Researcher: The surface this minibinder covers is a patch of loops and short helical stretches, rich in proline and cysteine, on a DUF2769 domain-containing protein from Methanobacteriaceae.

The target is: MVKFEEIVEKIDRLSGKERAKELEKVAKDCVCPHCPSYNECADKKVEYAFCINGKSESCIDTELGCLCPTCPLAQEYQIGVMYNFYCIRGSEKEQKSDN

The starting binder is: SELERFLESLVRSFERHVRRGEYMESQLRLRDAINALREEAKGRSLEEIERIAERFAEKIISIAERYRNEQLVRVAKAYRRLLLFQVRKAHSQ

In silico complex, binder last:
Amino acid sequence: MVKFEEIVEKIDRLSGKERAKELEKVAKDCVCPHCPSYNECADKKVEYAFCINGKSESCIDTELGCLCPTCPLAQEYQIGVMYNFYCIRGSEKEQKSDN
Amino acid sequence: SELERFLESLVRSFERHVRRGEYMESQLRLRDAINALREEAKGRSLEEIERIAERFAEKIISIAERYRNEQLVRVAKAYRRLLLFQVRKAHSQ
């Protein structure tokens, strides 16, 4: 089981193609595109993995429902228990630091 | 089967949490269900695991509708799609 903090630190140290490759691994298993709060705007802008990337830039502003507590990726990282709605409220790291 | 009995216990726990307004806890029971179904996916035919998953998801949707929680209904319907996707993926791996 990979610690969430380790994955975030790894991604934060990467840039360009290598960062995109690591995010692509997360995107492969990311359930956000299935979420009731997700929309066509977010899809066109290729927004995903909000638990790591933080809230949607301009596309998601309404809490219509959240799949993060059920997300297998969130389970693997042991997140989605204390916080959710990462697409609107901010990443796990941001929400954790704000509390 | 042992799987189906376990899933029925999760349905009961889900409804108990919904009745008490414990929505995060109810969704964690859905996380438990998806994990159990994924784990069993390779040991069963796709038709069987999909049928079991579908039956579970339909019960969850029915509960959400009975409690008339619009957000929970949206989540439950999205969960059904996610659950089927996940069991199909696990079966093919």

How do they meet?

Modeller: The structures are computed, so every effect on binding is a prediction rather than a measurement. Binder helix 2 lies over target P69, T70, Q75 and V81, while helix 4 runs from target L64 and G65 past P36 and H34 to D29. Each design is compared with the parent sequence, the best binder so far.

Researcher: Binder L28 touches target P69 and V81, and binder A78 touches target P36 and L67. What do L28K and A78M do?

Modeller: The design ranks far lower, and no reliable pose emerges. A charge beside nonpolar groups or crowding at the alanine site could be responsible, but the changes cannot be separated.

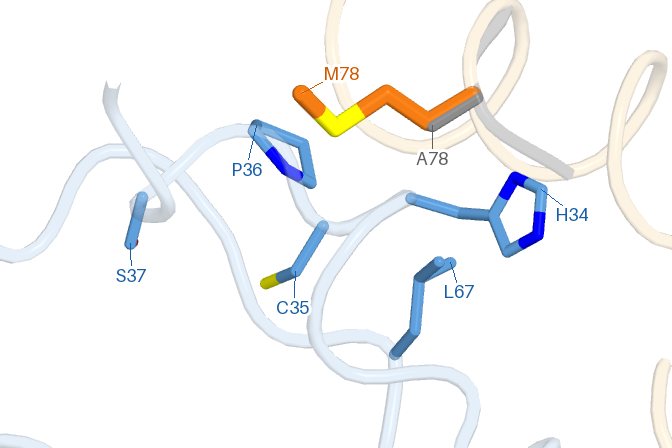
A78M, laid onto the parent's pose, with the old side chain gray, the new one orange and target residues including P36 and L67 blue. Throughout, dashed lines are the polar contacts of just the one model drawn; some don't hold up in repeat predictions, and the text doesn't count them.

Researcher: Binder R31 hydrogen-bonds to the target backbone at C68, P69 and I79, and lies against P69, T70 and Q75. What about R31V?

Modeller: The predicted effect is negative. Valine touches only target T70 and Q75, and binder L28 leaves target P69. Its short, beta-branched side chain may suit this helical site poorly.

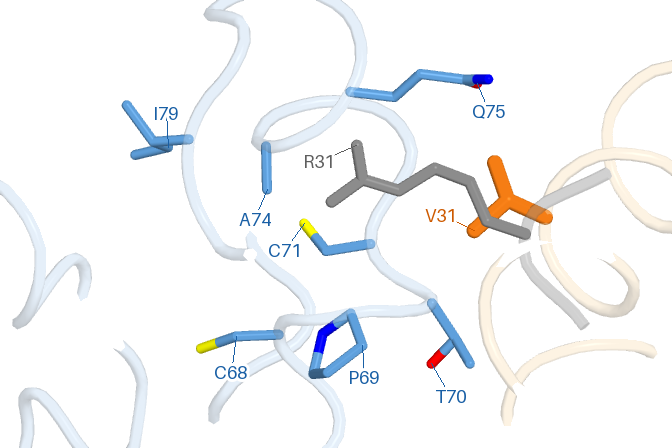
R31V beside target P69, T70 and Q75.

Researcher: And M24Y with R74V? Binder M24 contacts target P69, V81 and N84; binder R74 contacts target P36 and L64, hydrogen-bonding to the latter's backbone.

Modeller: The pair is predicted to weaken binding. Tyrosine trades target N84 for a backbone hydrogen bond at G80, and valine retains only P36. Losing target L64 may matter, though neither change is isolated.

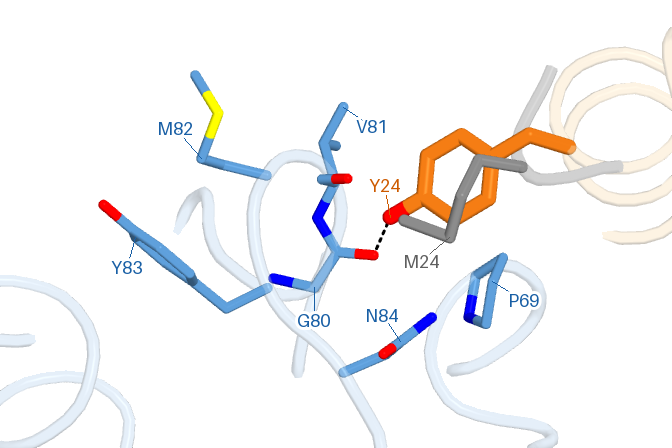
M24Y near target P69, G80 and V81.

Researcher: Suppose R31L removes the arginine's backbone bonds, while R38Y replaces a binder residue that only grazes target P72?

Modeller: The ranking is about level. Leucine meets target T70, P72 and Q75, and tyrosine finds no lasting partner. Nonpolar contact may make up for the missing hydrogen bonds.

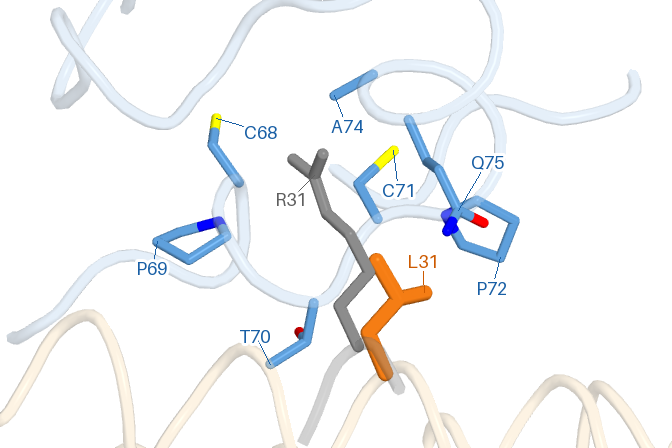
R31L with target T70, P72 and Q75.

Researcher: What about R31Q at that same site, with Q71T where the binder rests on target L64 and G65?

Modeller: The predicted effect is neutral. The new glutamine hydrogen-bonds to target Q75 and the P69 backbone, perhaps filling part of arginine's role. Threonine only skims target L64 and G65.

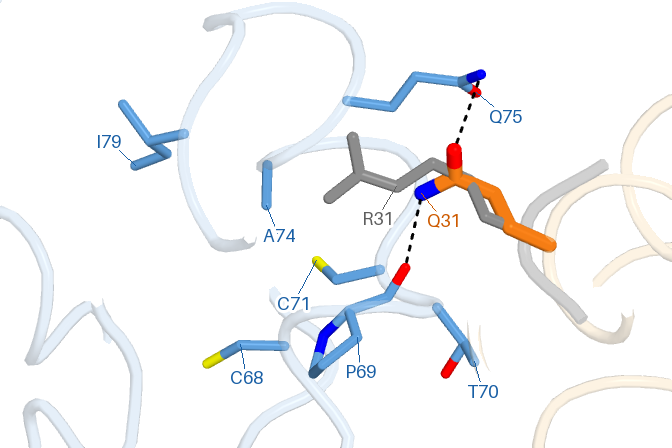
R31Q with target P69, T70 and Q75.

Researcher: How do M24S and R74W fare, replacing the methionine over target P69 and V81 and the arginine over P36 and L64?

Modeller: That design is far less likely to bind, by the model. It has no dependable placement, so contacts cannot explain it. Serine might cover too little, or tryptophan might be too bulky.

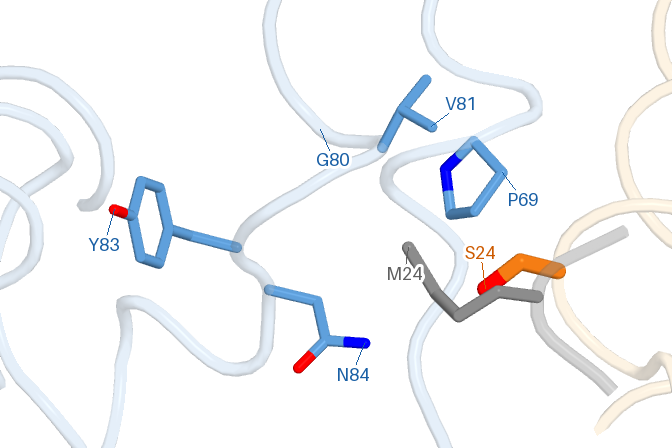
M24S near target P69, V81 and N84.

Researcher: And R74Y alone, at that contact with target P36 and L64?

Modeller: It ranks about the same. Tyrosine touches both but loses the backbone bond, while binder Q71 gains one to target E63. The arginine's hydrogen bond appears dispensable here.

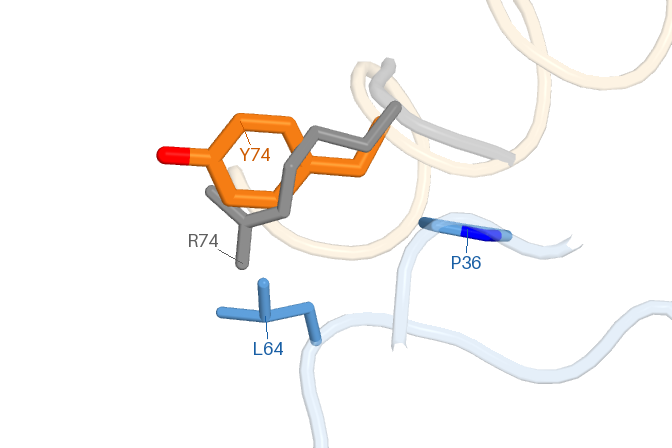
R74Y beside target P36 and L64.

Researcher: Binder L82 sits against target V31 and H34. What if L82Q accompanies R31H, at the site over target T70 and Q75?

Modeller: The predicted effect is strongly negative, with no trustworthy pose. A polar amide may suit the leucine's site badly, but histidine could also be the cause.

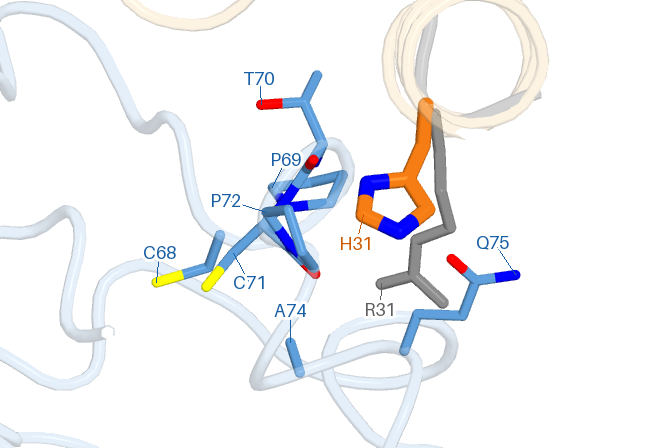
R31H, laid onto the parent's pose, near target P69, T70 and Q75.

Researcher: Binder Q27 touches target P69 and hydrogen-bonds to the C66 backbone. What comes of Q27I with R31F, which replaces the backbone-bonding arginine?

Modeller: Predicted binding is essentially unchanged. Isoleucine keeps target P69, and phenylalanine keeps T70 and Q75. Both positions give up their backbone bonds, again suggesting that nonpolar surface can substitute.

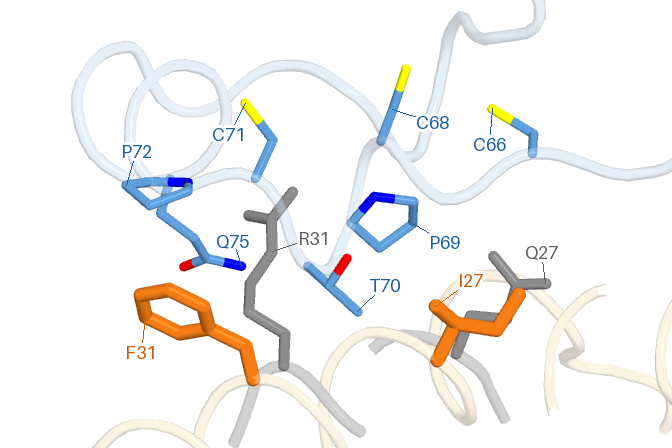
R31F and Q27I with target C66, P69, T70 and Q75.

Researcher: What does R38Q do, given that the arginine hardly reaches target P72?

Modeller: The ranking holds steady. Glutamine makes no consistent target contact, so there was probably little to lose. The starting binder remains the parent sequence.

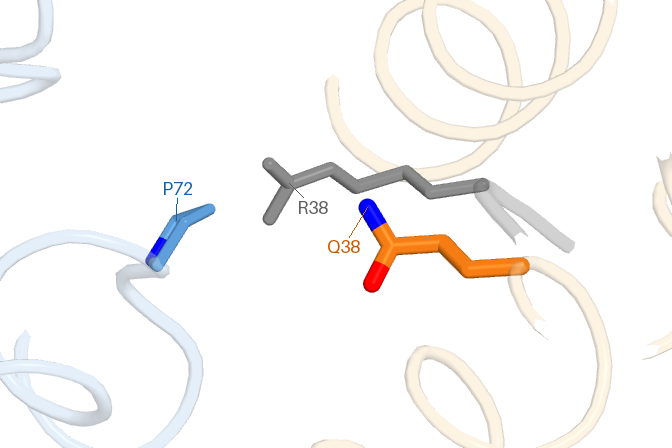
R38Q near target P72.

Researcher: And Q27Y, replacing the glutamine that meets target C66 and P69?

Modeller: The modelled interface improves, and this becomes the parent sequence. Tyrosine lies against target P69 without the C66 bond. Binder I34 gains target T70, although binder L28 loses its contacts and M24 leaves target N84. An aromatic ring often sits well on proline, which may explain a gain that the isoleucine design lacks.

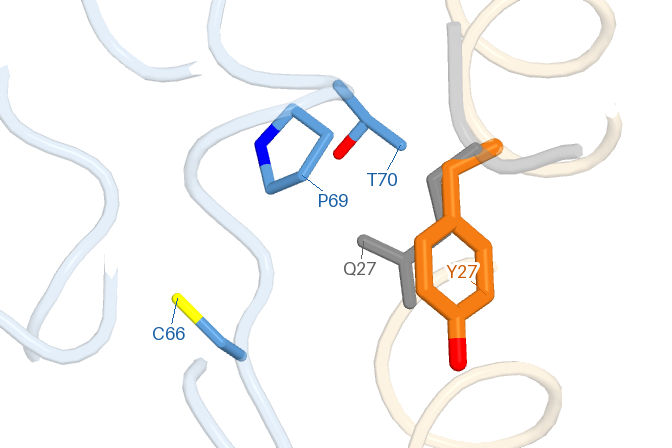
Q27Y beside target C66, P69 and T70.

Researcher: On that parent, what does R74W do alone, where arginine contacts target P36 and L64?

Modeller: It is predicted to weaken binding greatly. Tryptophan touches both without the backbone bond, and binder I34 loses target T70. Tyrosine sheds that bond harmlessly in the earlier parent, so the contacts don't explain so large a drop; the bigger ring may fit awkwardly.

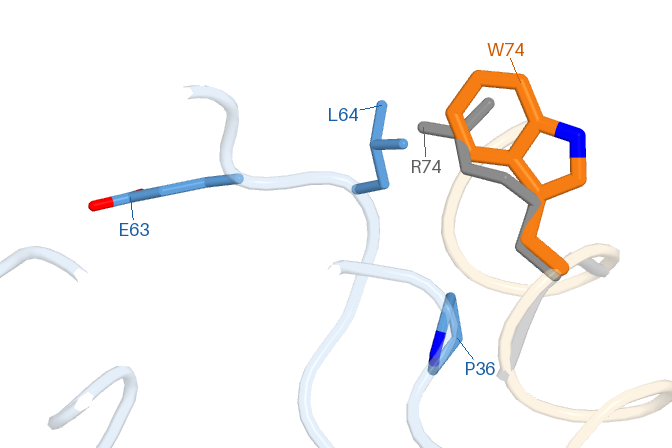
R74W with target P36, E63 and L64.

Researcher: In the parent sequence, binder L82 touches target V31, and binder F85 touches target H34. What about L82F with F85H?

Modeller: This design ranks higher, and both changes are carried forward. Binder F82 spans target V31, H34 and P72, while binder H85 keeps target H34. Some contact with target T70 and L67 is lost elsewhere. The ring at 82 plausibly fills the space better, but the credit belongs to the pair.

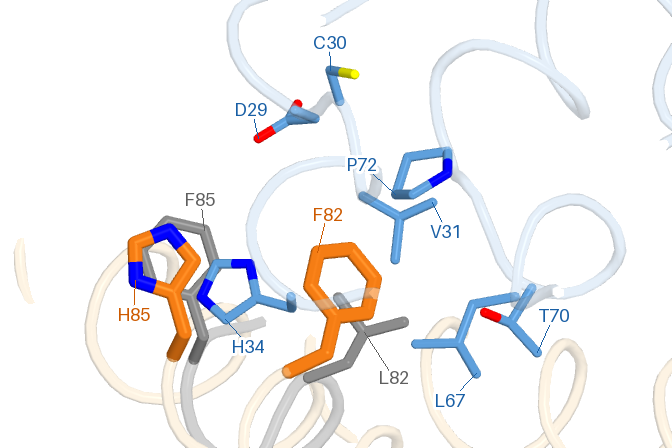
L82F and F85H with target V31, H34 and P72.

Researcher: Binder I34 now just brushes target T70, and binder Q71 still rests on target L64 and G65. How do I34Y and Q71S fare?

Modeller: The modelled interface deteriorates sharply. Tyrosine reaches target P72, binder R38 loses the contact it now has there, and serine scarcely meets target L64 or G65. Threonine at 71 also loosens that contact, in a design that stays level, so crowding by tyrosine is a plausible but unproven cause.

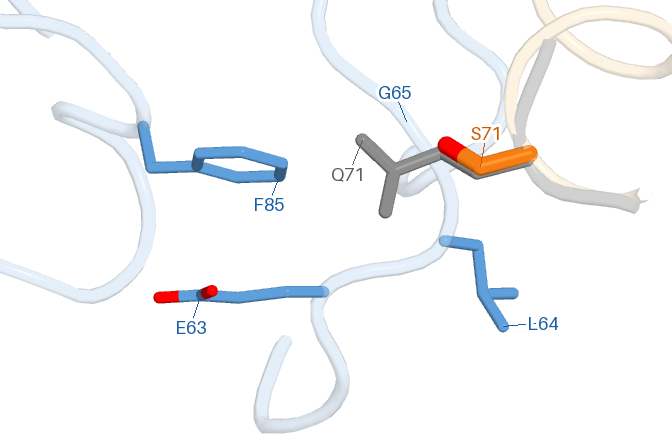
Q71S near target E63, L64 and G65.

Researcher: And I34L with Q71E, starting from those same contacts?

Modeller: The predicted effect is positive, and both join the parent sequence. Leucine contacts target P72, and glutamate keeps G65. Leucine may reach the proline without tyrosine's bulk, though glutamate's share is unknown.

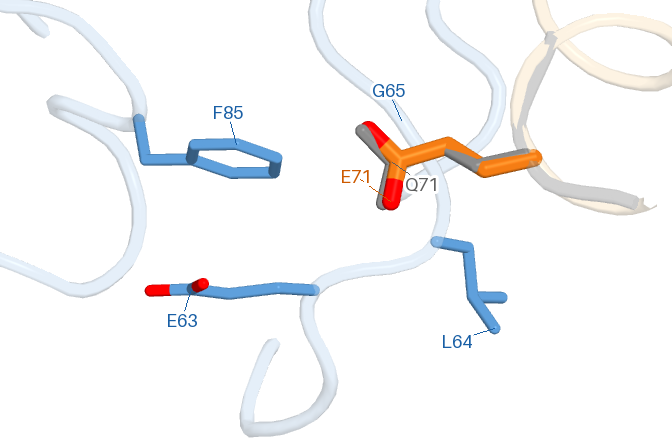
Q71E near target E63, L64 and G65.

Researcher: What happens with F82N, replacing the ring across target V31, H34 and P72?

Modeller: The design is much less likely to bind, by the model. Asparagine retains target V31 and H34 but loses P72, and binder Q86 loses a hydrogen bond to target D29. This lone change suggests that the site needs a large nonpolar side chain, consistent with the L82Q design.

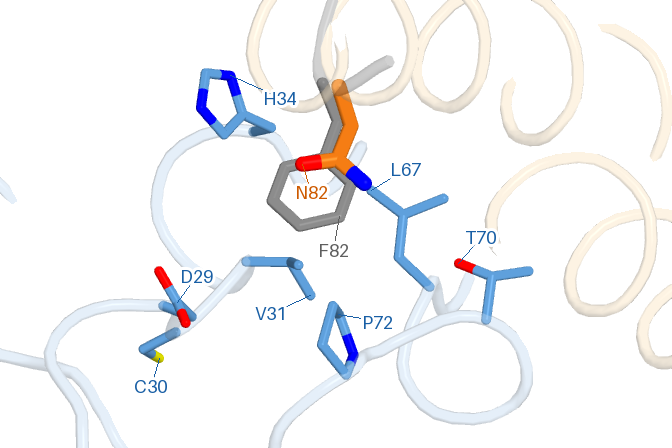
F82N with target V31, H34 and P72.

Researcher: Binder M24 covers target P69 and V81, and binder Q86 hydrogen-bonds to target D29. What about M24W with Q86R?

Modeller: It ranks far lower. Tryptophan adds target G80 and N84, and the new arginine forms a salt bridge with target D29, while binder R38 loses the bridge it has there in the parent. The arginines may compete, or tryptophan may be too large; the added contacts alone don't explain the drop.

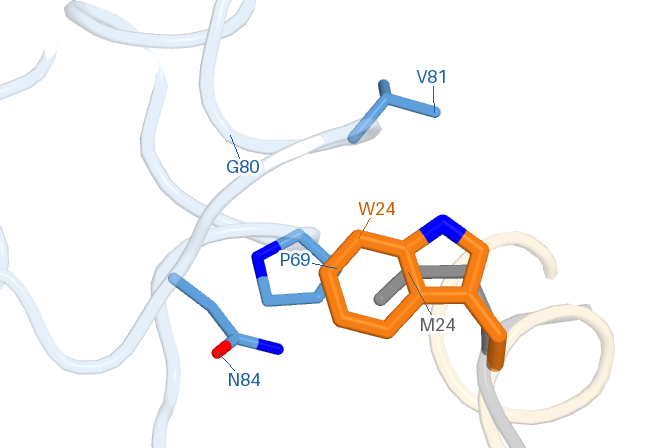
M24W with target P69, G80, V81 and N84.

Researcher: Binder N35 hydrogen-bonds to target Q75, and binder K89 bonds to the target's K28 backbone and pairs with its D29 charge. What do N35S and K89Q do?

Modeller: Together they are predicted to weaken binding substantially. Serine hardly reaches target Q75. Glutamine keeps the target K28 bond but turns the D29 salt bridge into a hydrogen bond. Either loss could matter, even though binder R31 regains backbone bonds.

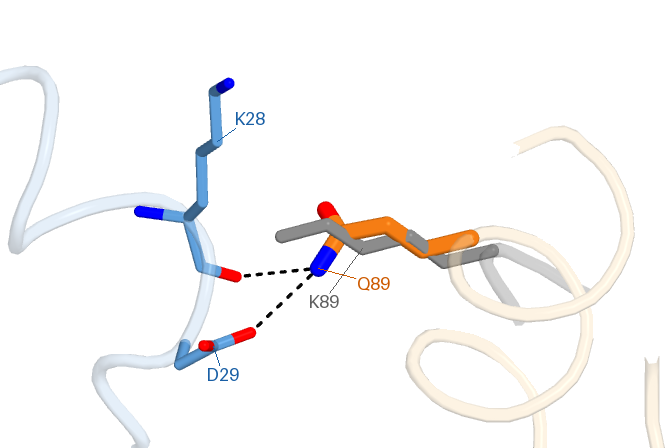
K89Q beside target K28 and D29.

Researcher: Which design is best overall?

Modeller: The one carrying Q27Y, I34L, Q71E, L82F and F85H. It ranks far higher than the start, and its interface is confidently predicted.

Its sequence is: SELERFLESLVRSFERHVRRGEYMESYLRLRDALNALREEAKGRSLEEIERIAERFAEKIISIAERYRNEELVRVAKAYRRFLLHQVRKAHSQ

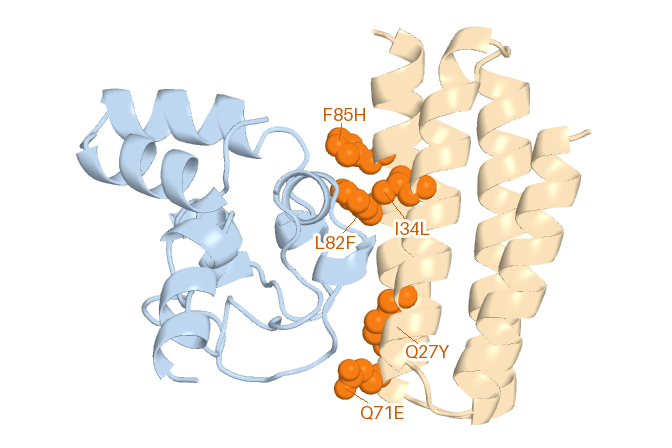
The whole final complex, with the target pale blue, the binder pale orange and side chains that differ from the start as orange spheres.

Researcher: What does this target want from a binder?

Modeller: The predictions favor aromatic or aliphatic cover for its prolines. The clearest cases are binder Y27 on target P69 and binder F82 across target V31, H34 and P72. Binder L34 on target P72, E71 on target G65 and H85 on target H34 are supported only within paired changes.

Around that core, they favor keeping polar partners: binder N35 for target Q75, and binder R38, Q86 and K89 for target D29. Binder M24 and the small A78 are also worth keeping, though replacements at these sites come only in pairs. Position 31 tolerates leucine, glutamine or phenylalanine alongside other changes, and 74 accepts arginine or tyrosine.

The predictions disfavor valine at binder position 31, tryptophan at 74 and a small polar residue at 82. Extra contacts alone do not ensure a higher rank; the side chain apparently has to fit its site.